Mutating a nanobody against the transposase RayT

A tyrosine on a helix of RayT, a REP element-mobilizing transposase from Bacteroidota, was the landmark of this site, offering a nanobody (VHH) both a ring to pack against and a hydroxyl for hydrogen bonding.

Target sequence: MGFKYSITTNEKYFLTITVVDWVDVFTRKELAAVIVDALNYCIEHKGLQVYAWCLMPSHLHLIASTNNDEILLSDVMRDFKKFTSKEVVKTIQLIPESRREWLLNKFEFAGRYNPKIKNYKFWQDGLHPIEVTSNKFTDQKLNYIHQNPVEAGIVYSAKDYILSSAAVYAGEYPGLVKVTILE

Starting nanobody: DVQLVESGGGLVQPGGSLRLSCVASGFLMIYYGMGWVRQAPGKGLEWVSDIGILGYTNYADSVKGRFAISRDNAKNTLYLQMNRLKPEDTAVYYCARHSPMGREDGDSSAFIAGQGTQVTVSS

All structures and outcomes came from a model that predicted and scored the interface, and none was confirmed by experiment. Residues were numbered sequentially along each chain, without an antibody scheme. Each mutant was made from the best design so far, called the parent.

At the start, binder Met101 and Asp105 met that tyrosine, Tyr41, while binder Tyr31, Ile53 and Leu54 gathered around target Leu176.

1. Gly33Asn added a side chain where the binder's glycine had only grazed target Asp37. Predicted affinity increased, and the mutant became the parent. Asn33 was still only in marginal contact with Asp37, although binder Ala110 now packed against target Tyr41. The local contacts did not explain the gain, which may have come from a small shift in the loops.

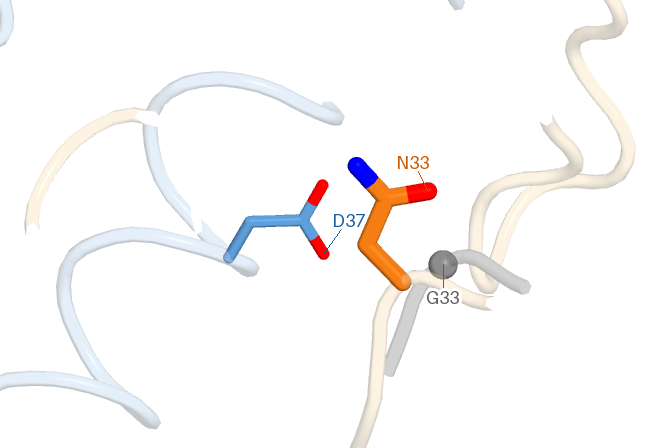
Gly33Asn beside target Asp37, with the old residue in gray, the new one in orange and the target in blue. Each close-up shows one of several predicted models, with close polar atoms joined by dashes; the text goes by what most predictions agree on, which may be fewer bonds.

2. Leu54Gln and Glu104Met changed two binder loops. Leu54 had nestled among target Lys29, Ala32, Ala33, Leu163 and Leu176, while Glu104 had rested on target Phe83 and formed a salt bridge with Lys86. The mutant ranked far lower and could not be placed reliably. A polar amide in a greasy patch and the loss of a charge pair were both plausible causes.

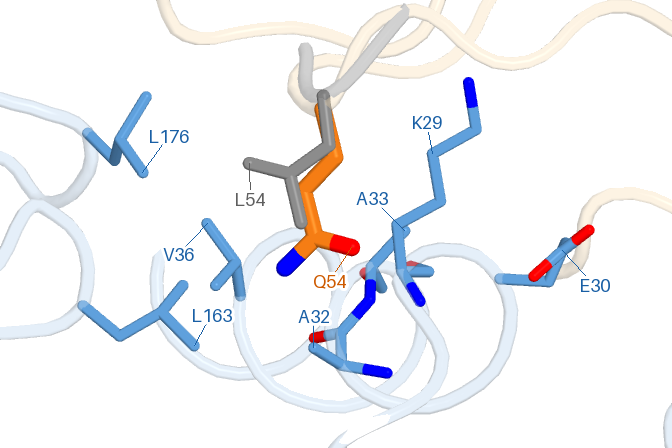
Leu54Gln laid onto the parent's pose, among target Lys29, Ala32, Ala33, Leu163 and Leu176.

3. Tyr56Phe removed the hydroxyl from a ring lying against target Glu30, and Ser109Asp put a charge on a residue that skimmed target His45. The pair was inferior by the score. Phe56 touched target Lys29 and Glu30, Asp109 stayed peripheral, and binder Ala110 left target Tyr41. These small changes did not single out either mutation.

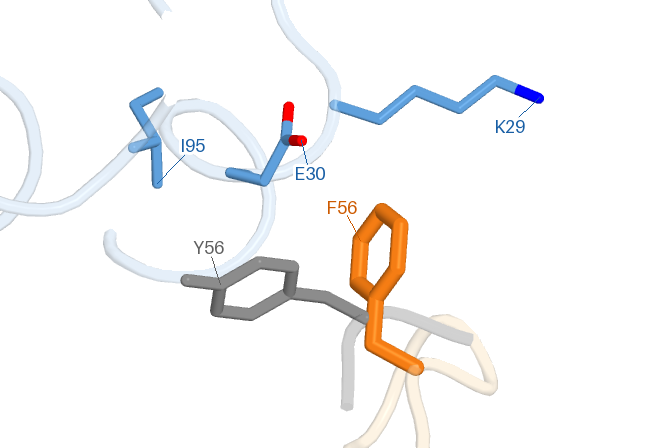
Tyr56Phe with target Lys29, Glu30 and Ile95.

4. Tyr31His shrank a residue that had packed against target Asn40, Leu176, Val177 and Lys178, with a backbone hydrogen bond to Asn40. Predicted affinity decreased sharply. No dependable pose emerged, so it was only a guess that this parent needed the larger ring to seat the loop.

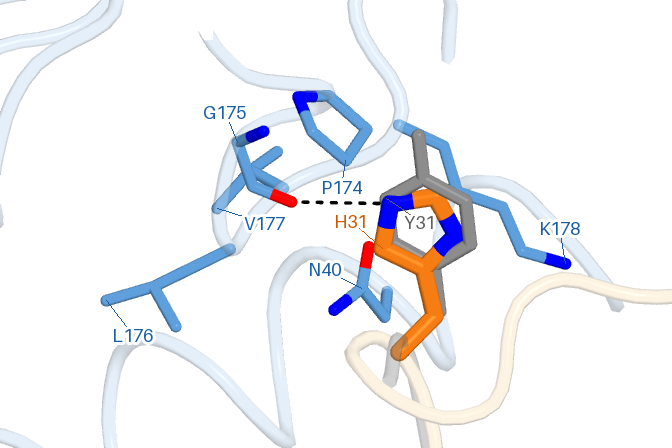
Tyr31His beside target Asn40 and the loop from Pro174 to Lys178.

5. Tyr31Arg replaced the same ring, between target Asn40 and the Leu176 loop, with a flexible cation, and Tyr56Trp enlarged the ring on target Glu30. This mutant ranked far below the parent. Arg31 hydrogen-bonded to the backbone of target Gly175 but lost Val177, while Trp56 added target Ala33. Binder Pro100 gained target Asp37, but contacts from binder Leu54 to Ala32, Met101 to Asp79 and Ala110 to Tyr41 disappeared. The new side chains may have nudged the whole interface out of register.

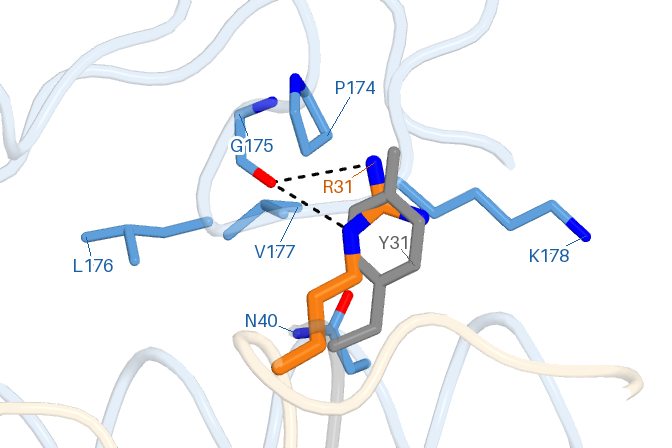
Tyr31Arg with target Asn40, Gly175, Leu176, Val177 and Lys178.

6. Met101Leu and Asp105Leu both lay beside target Tyr41. Met101 had reached target Ala38, Tyr41, Cys42, Asp79 and Phe83, and Asp105 had made a hydrogen bond to Tyr41 and a salt bridge to target Lys46. By the score, the result was greatly inferior. Leu101 fell short of Cys42 and Asp79, and Leu105 traded its polar bonds for packing on Tyr41 and Phe83. The lost reach and charge pairing probably outweighed a new hydrogen bond from binder Tyr32 to target Lys178.

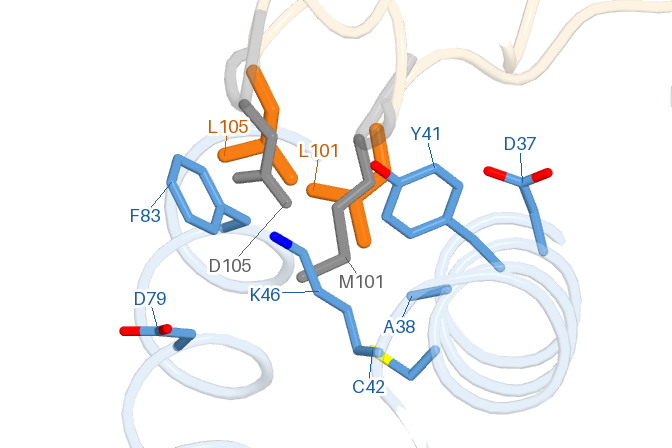
Met101Leu and Asp105Leu among target Ala38, Tyr41, Cys42, Lys46, Asp79 and Phe83.

7. Ile53Arg and Leu54Gln made two neighboring aliphatic residues polar. Ile53 had lain on target Val36 and Leu176, and Leu54 in the adjoining patch around Ala32 and Leu163. A large decrease in predicted affinity followed, and the model found no convincing pose. This largely nonpolar surface presumably offered little to repay stripping water from polar side chains.

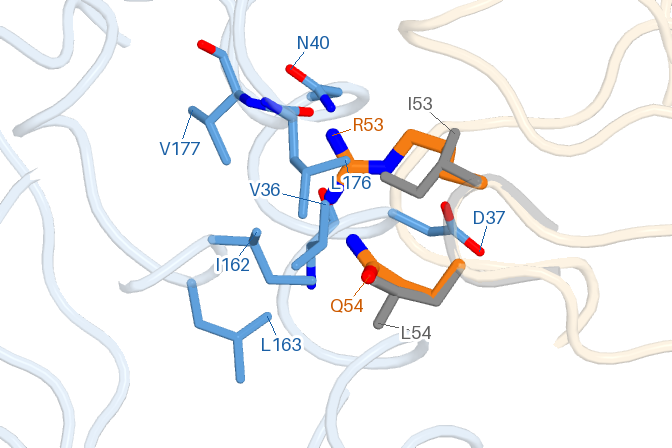
Ile53Arg and Leu54Gln superimposed on the parent's pose, near target Val36, Asp37, Leu163 and Leu176.

8. Leu54Ile moved the branch point of the side chain facing target Ala32, Leu163 and Leu176, and Pro100Gly removed a ring that had touched target Phe83. The mutant ranked much lower, with its placement uncertain. Either a poorer fit at position 54 or a floppier loop at position 100 could have been responsible.

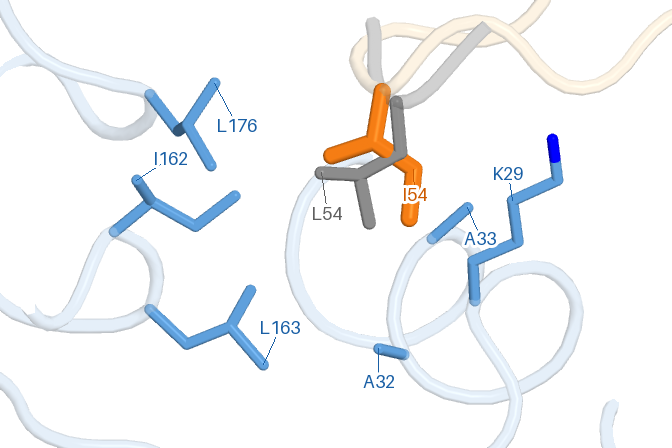
Leu54Ile laid onto the parent's pose, with target Ala32, Ala33, Leu163 and Leu176.

9. Tyr31His and Tyr56Pro replaced the tyrosine between target Asn40 and the Leu176 loop and the one against target Glu30. The combination was superior by the score and became the parent. His31 kept the backbone bond to Asn40 and the packing from Leu176 to Lys178, and added a hydrogen bond to the backbone of target Gly175. Pro56 stayed on Glu30. Binder Ile30 gained target Leu176, binder Tyr32 bonded to Lys178, and binder Pro100 met target Asp37. Since His31 alone had ranked far lower in the same parent, the proline made the difference, perhaps by stiffening its loop, though it was never tested alone.

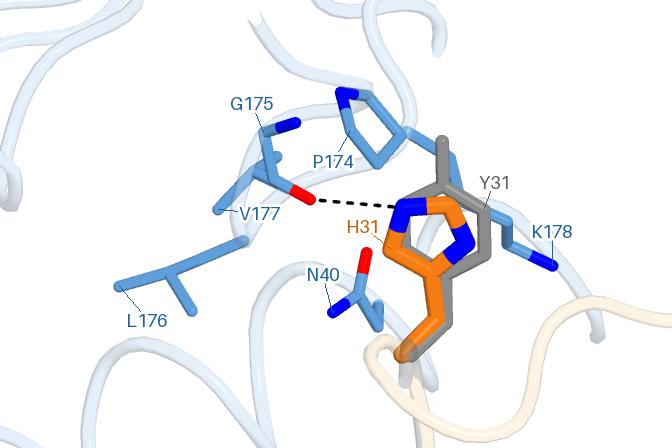
Tyr31His with target Asn40 and residues Pro174 through Lys178.

10. Leu28Gly removed a side chain that brushed target Pro174, and Gly102Met added one where glycine had just reached target Tyr41. Predicted affinity decreased steeply. Gly28 had no lasting contact. Met102 packed on Tyr41 and binder Met101 gained target Lys46, but binder Asp107 lost its hydrogen bond to Tyr41. The added bulk may have disturbed the polar contacts around that ring, although the glycine at 28 could also have contributed.

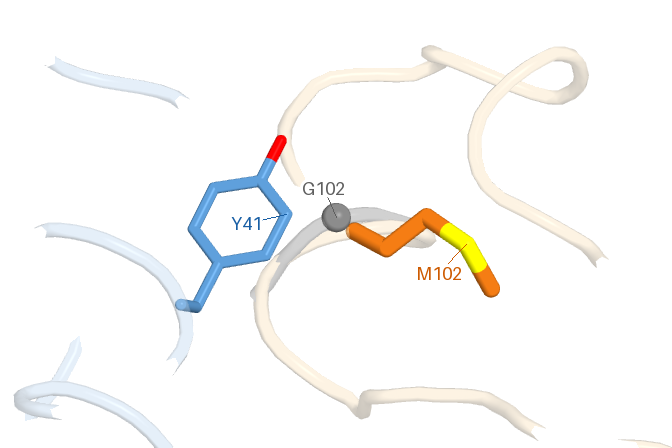
Gly102Met next to target Tyr41.

11. Ile53Leu changed only the shape of a side chain that had covered target Val36, Asp37 and Leu176. The mutant proved far inferior by the score. Leu53 kept Val36 and Asp37 but lost Leu176. The salt bridge from binder Arg97 to target Glu44 went too, as did the packing of binder Pro100 on Asp37 and binder Asp105 on Tyr41. Isoleucine's branching near the backbone apparently helped to position distant parts of the interface.

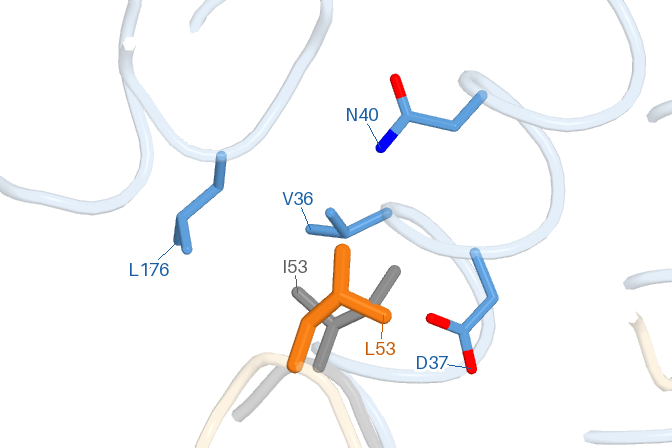
Ile53Leu among target Val36, Asp37, Asn40 and Leu176.

12. Met101Arg put a charge into the pocket lined by target Ala38, Tyr41, Cys42, Asp79 and Phe83, while Glu104Met removed the acid paired with target Lys86. The mutant ranked far lower and yielded no trustworthy pose. The pocket may have been too tight or too nonpolar for arginine, but that effect could not be separated from the loss of the acid.

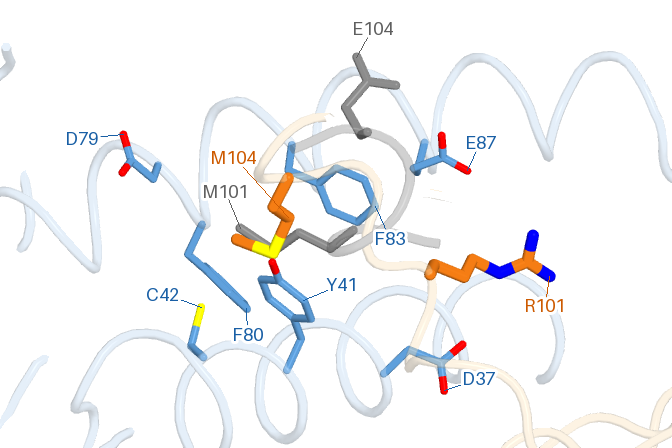
Met101Arg and Glu104Met with target Tyr41, Cys42, Asp79, Phe83 and Glu87.

13. Gly102Asn and Ser109Gly altered residues in glancing contact with target Tyr41 and His45, respectively. Predicted affinity decreased greatly, and the binding mode was left unresolved. Such slight contacts did not explain the loss; moving a glycine within the long loop may have changed its preferred conformation.

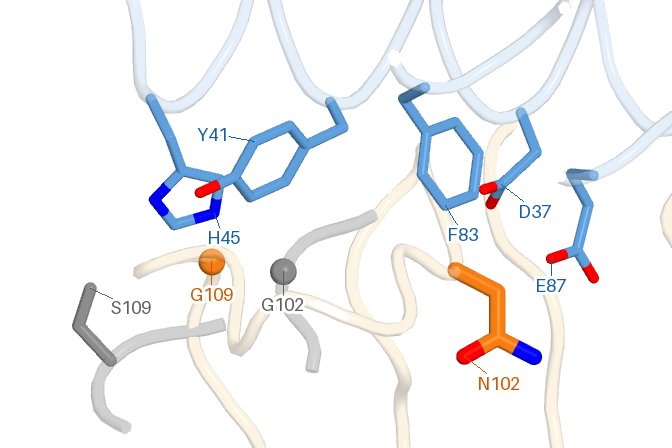
Gly102Asn and Ser109Gly overlaid on the parent's pose, near target Tyr41 and His45.

14. Glu104Ala trimmed the side chain that had lain across target Phe83 and paired with Lys86. This single mutation ranked far below the parent, without a reliable pose. It suggested that the salt bridge, the packing or both mattered greatly, and that losing Glu104 might have sufficed to sink the earlier Glu104Met mutants.

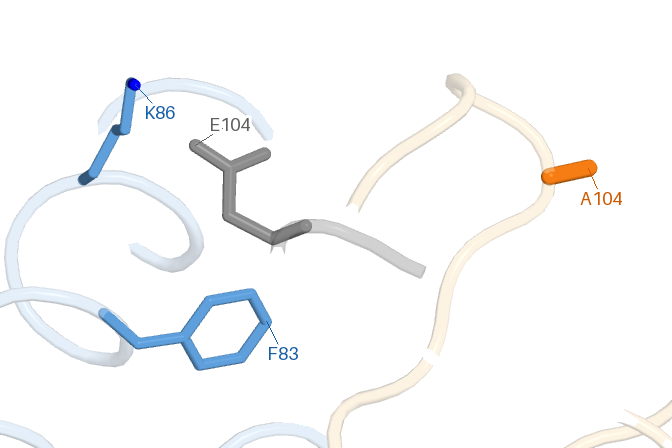
Glu104Ala laid onto the parent's pose, beside target Phe83 and Lys86.

15. Leu54Phe enlarged the residue held by target Ala32, Ala33, Leu163 and Leu176, and Glu104Thr shortened and neutralized the partner of target Phe83 and Lys86. The mutant was markedly inferior by the score, and the model could not settle its position. The ring may have crowded its patch, but the missing glutamate was already a plausible explanation.

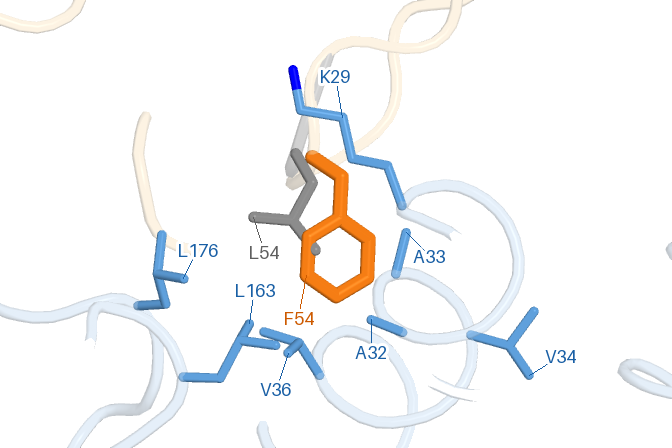
Leu54Phe superimposed on the parent's pose, among target Ala32, Ala33, Val36, Leu163 and Leu176.

16. Leu28Asp placed an acid where leucine had lightly touched target Pro174, and Pro100Thr replaced the proline resting on target Asp37. Predicted affinity increased, and both mutations were carried forward. Asp28 hydrogen-bonded to target Tyr173 and packed on Pro174, while Thr100 lay against target Phe83 and Glu87. The backbones of binder Thr100 and Met101 now both bonded to Asp37. Binder His31 and Met101 added packing on target Asn40 and Lys46, respectively, though binder Ala110 left target His45. Replacing proline freed a backbone NH, an appealing explanation for the gain, but neither mutation was tested separately.

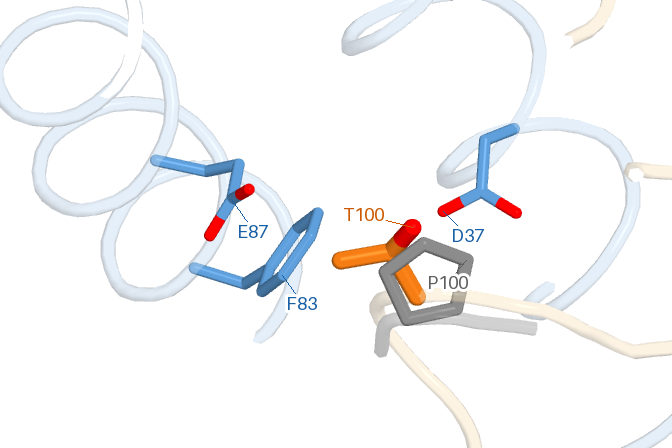
Pro100Thr with target Asp37, Phe83 and Glu87.

17. Leu54Ile reshaped the side chain against target Ala32, Ala33, Leu163 and Leu176, and Ser109Asp added a charge at the fringe near target His45. The pair ranked much lower than the parent. Ile54 missed Leu163, and Asp109 still hardly met His45. Binder His31 gained target Val177, but binder Asp28 and Tyr32 lost their packing on target Pro174 and Glu44. Poorer reach at position 54 was a likely factor, although a cost from the aspartate could not be excluded.

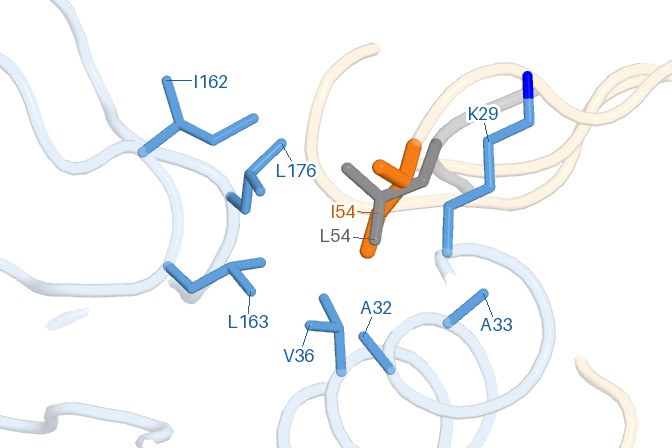
Leu54Ile among target Ala32, Ala33, Leu163 and Leu176.

18. Leu54Thr put a smaller, polar residue against the same target alanines and leucines. Predicted affinity decreased, so the parent was kept. Thr54 held Ala32 and Ala33 and hydrogen-bonded to the backbone of target Lys29, but lost Leu163 and Leu176. Binder Ile53 picked up Leu176, while binder Asp28, His31 and Ser99 lost packing on target Pro174, Asn40 and Tyr41, respectively. The new bond seemingly did not repay the lost hydrophobic contact.

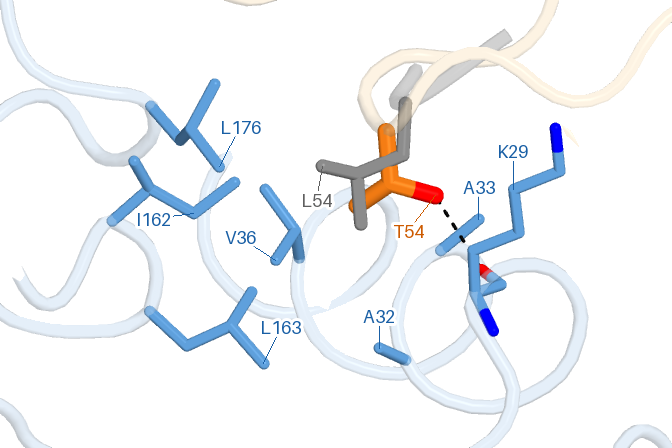
Leu54Thr with target Lys29, Ala32, Ala33, Leu163 and Leu176.

The best design was mutant 16, which carried Leu28Asp, Tyr31His, Gly33Asn, Tyr56Pro and Pro100Thr. It ranked far higher than the starting nanobody, and its interface was predicted with confidence.

Final sequence: DVQLVESGGGLVQPGGSLRLSCVASGFDMIHYNMGWVRQAPGKGLEWVSDIGILGPTNYADSVKGRFAISRDNAKNTLYLQMNRLKPEDTAVYYCARHSTMGREDGDSSAFIAGQGTQVTVSS

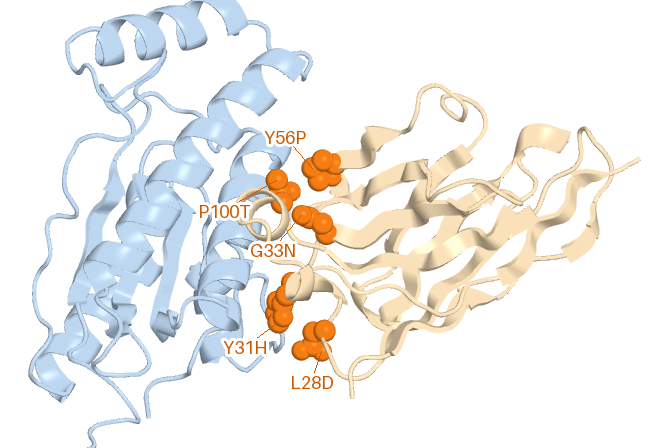
The whole final complex, with the target in pale blue, the binder in pale orange and the side chains that differ from the start as orange spheres.

The predictions favored a binder with closely fitted hydrophobic anchors. Binder Ile53 lay on target Val36 and Asp37, and Leu54 spanned from target Ala32 and Ala33 to Leu163 and Leu176. Every mutant that changed either ranked lower, even with a mere isomer. The long, unbranched Met101 suited the pocket between target Tyr41 and Phe83, although it was only ever replaced alongside another residue.

Around these anchors, the predictions favored matched polar groups: acids at binder 104 and 105 for target Lys86 and Lys46, Asp107 for target Tyr41 and His45, and Arg97 for target Glu44. Of these, only Glu104 was probed alone. In the best design, target Asp37 took hydrogen bonds from binder Asn33, Ser99 and the backbone at 100 and 101. The target loop from Tyr173 to Lys178 was held by binder Asp28, Ile30, His31 and Tyr32, with the histidine favored only together with Pro56.

The changes to avoid, by the same predictions, were making the aliphatic anchors polar or reshaping them, removing the acid at 104 and, on the weaker evidence of paired mutations, replacing Gly102 or Ser109.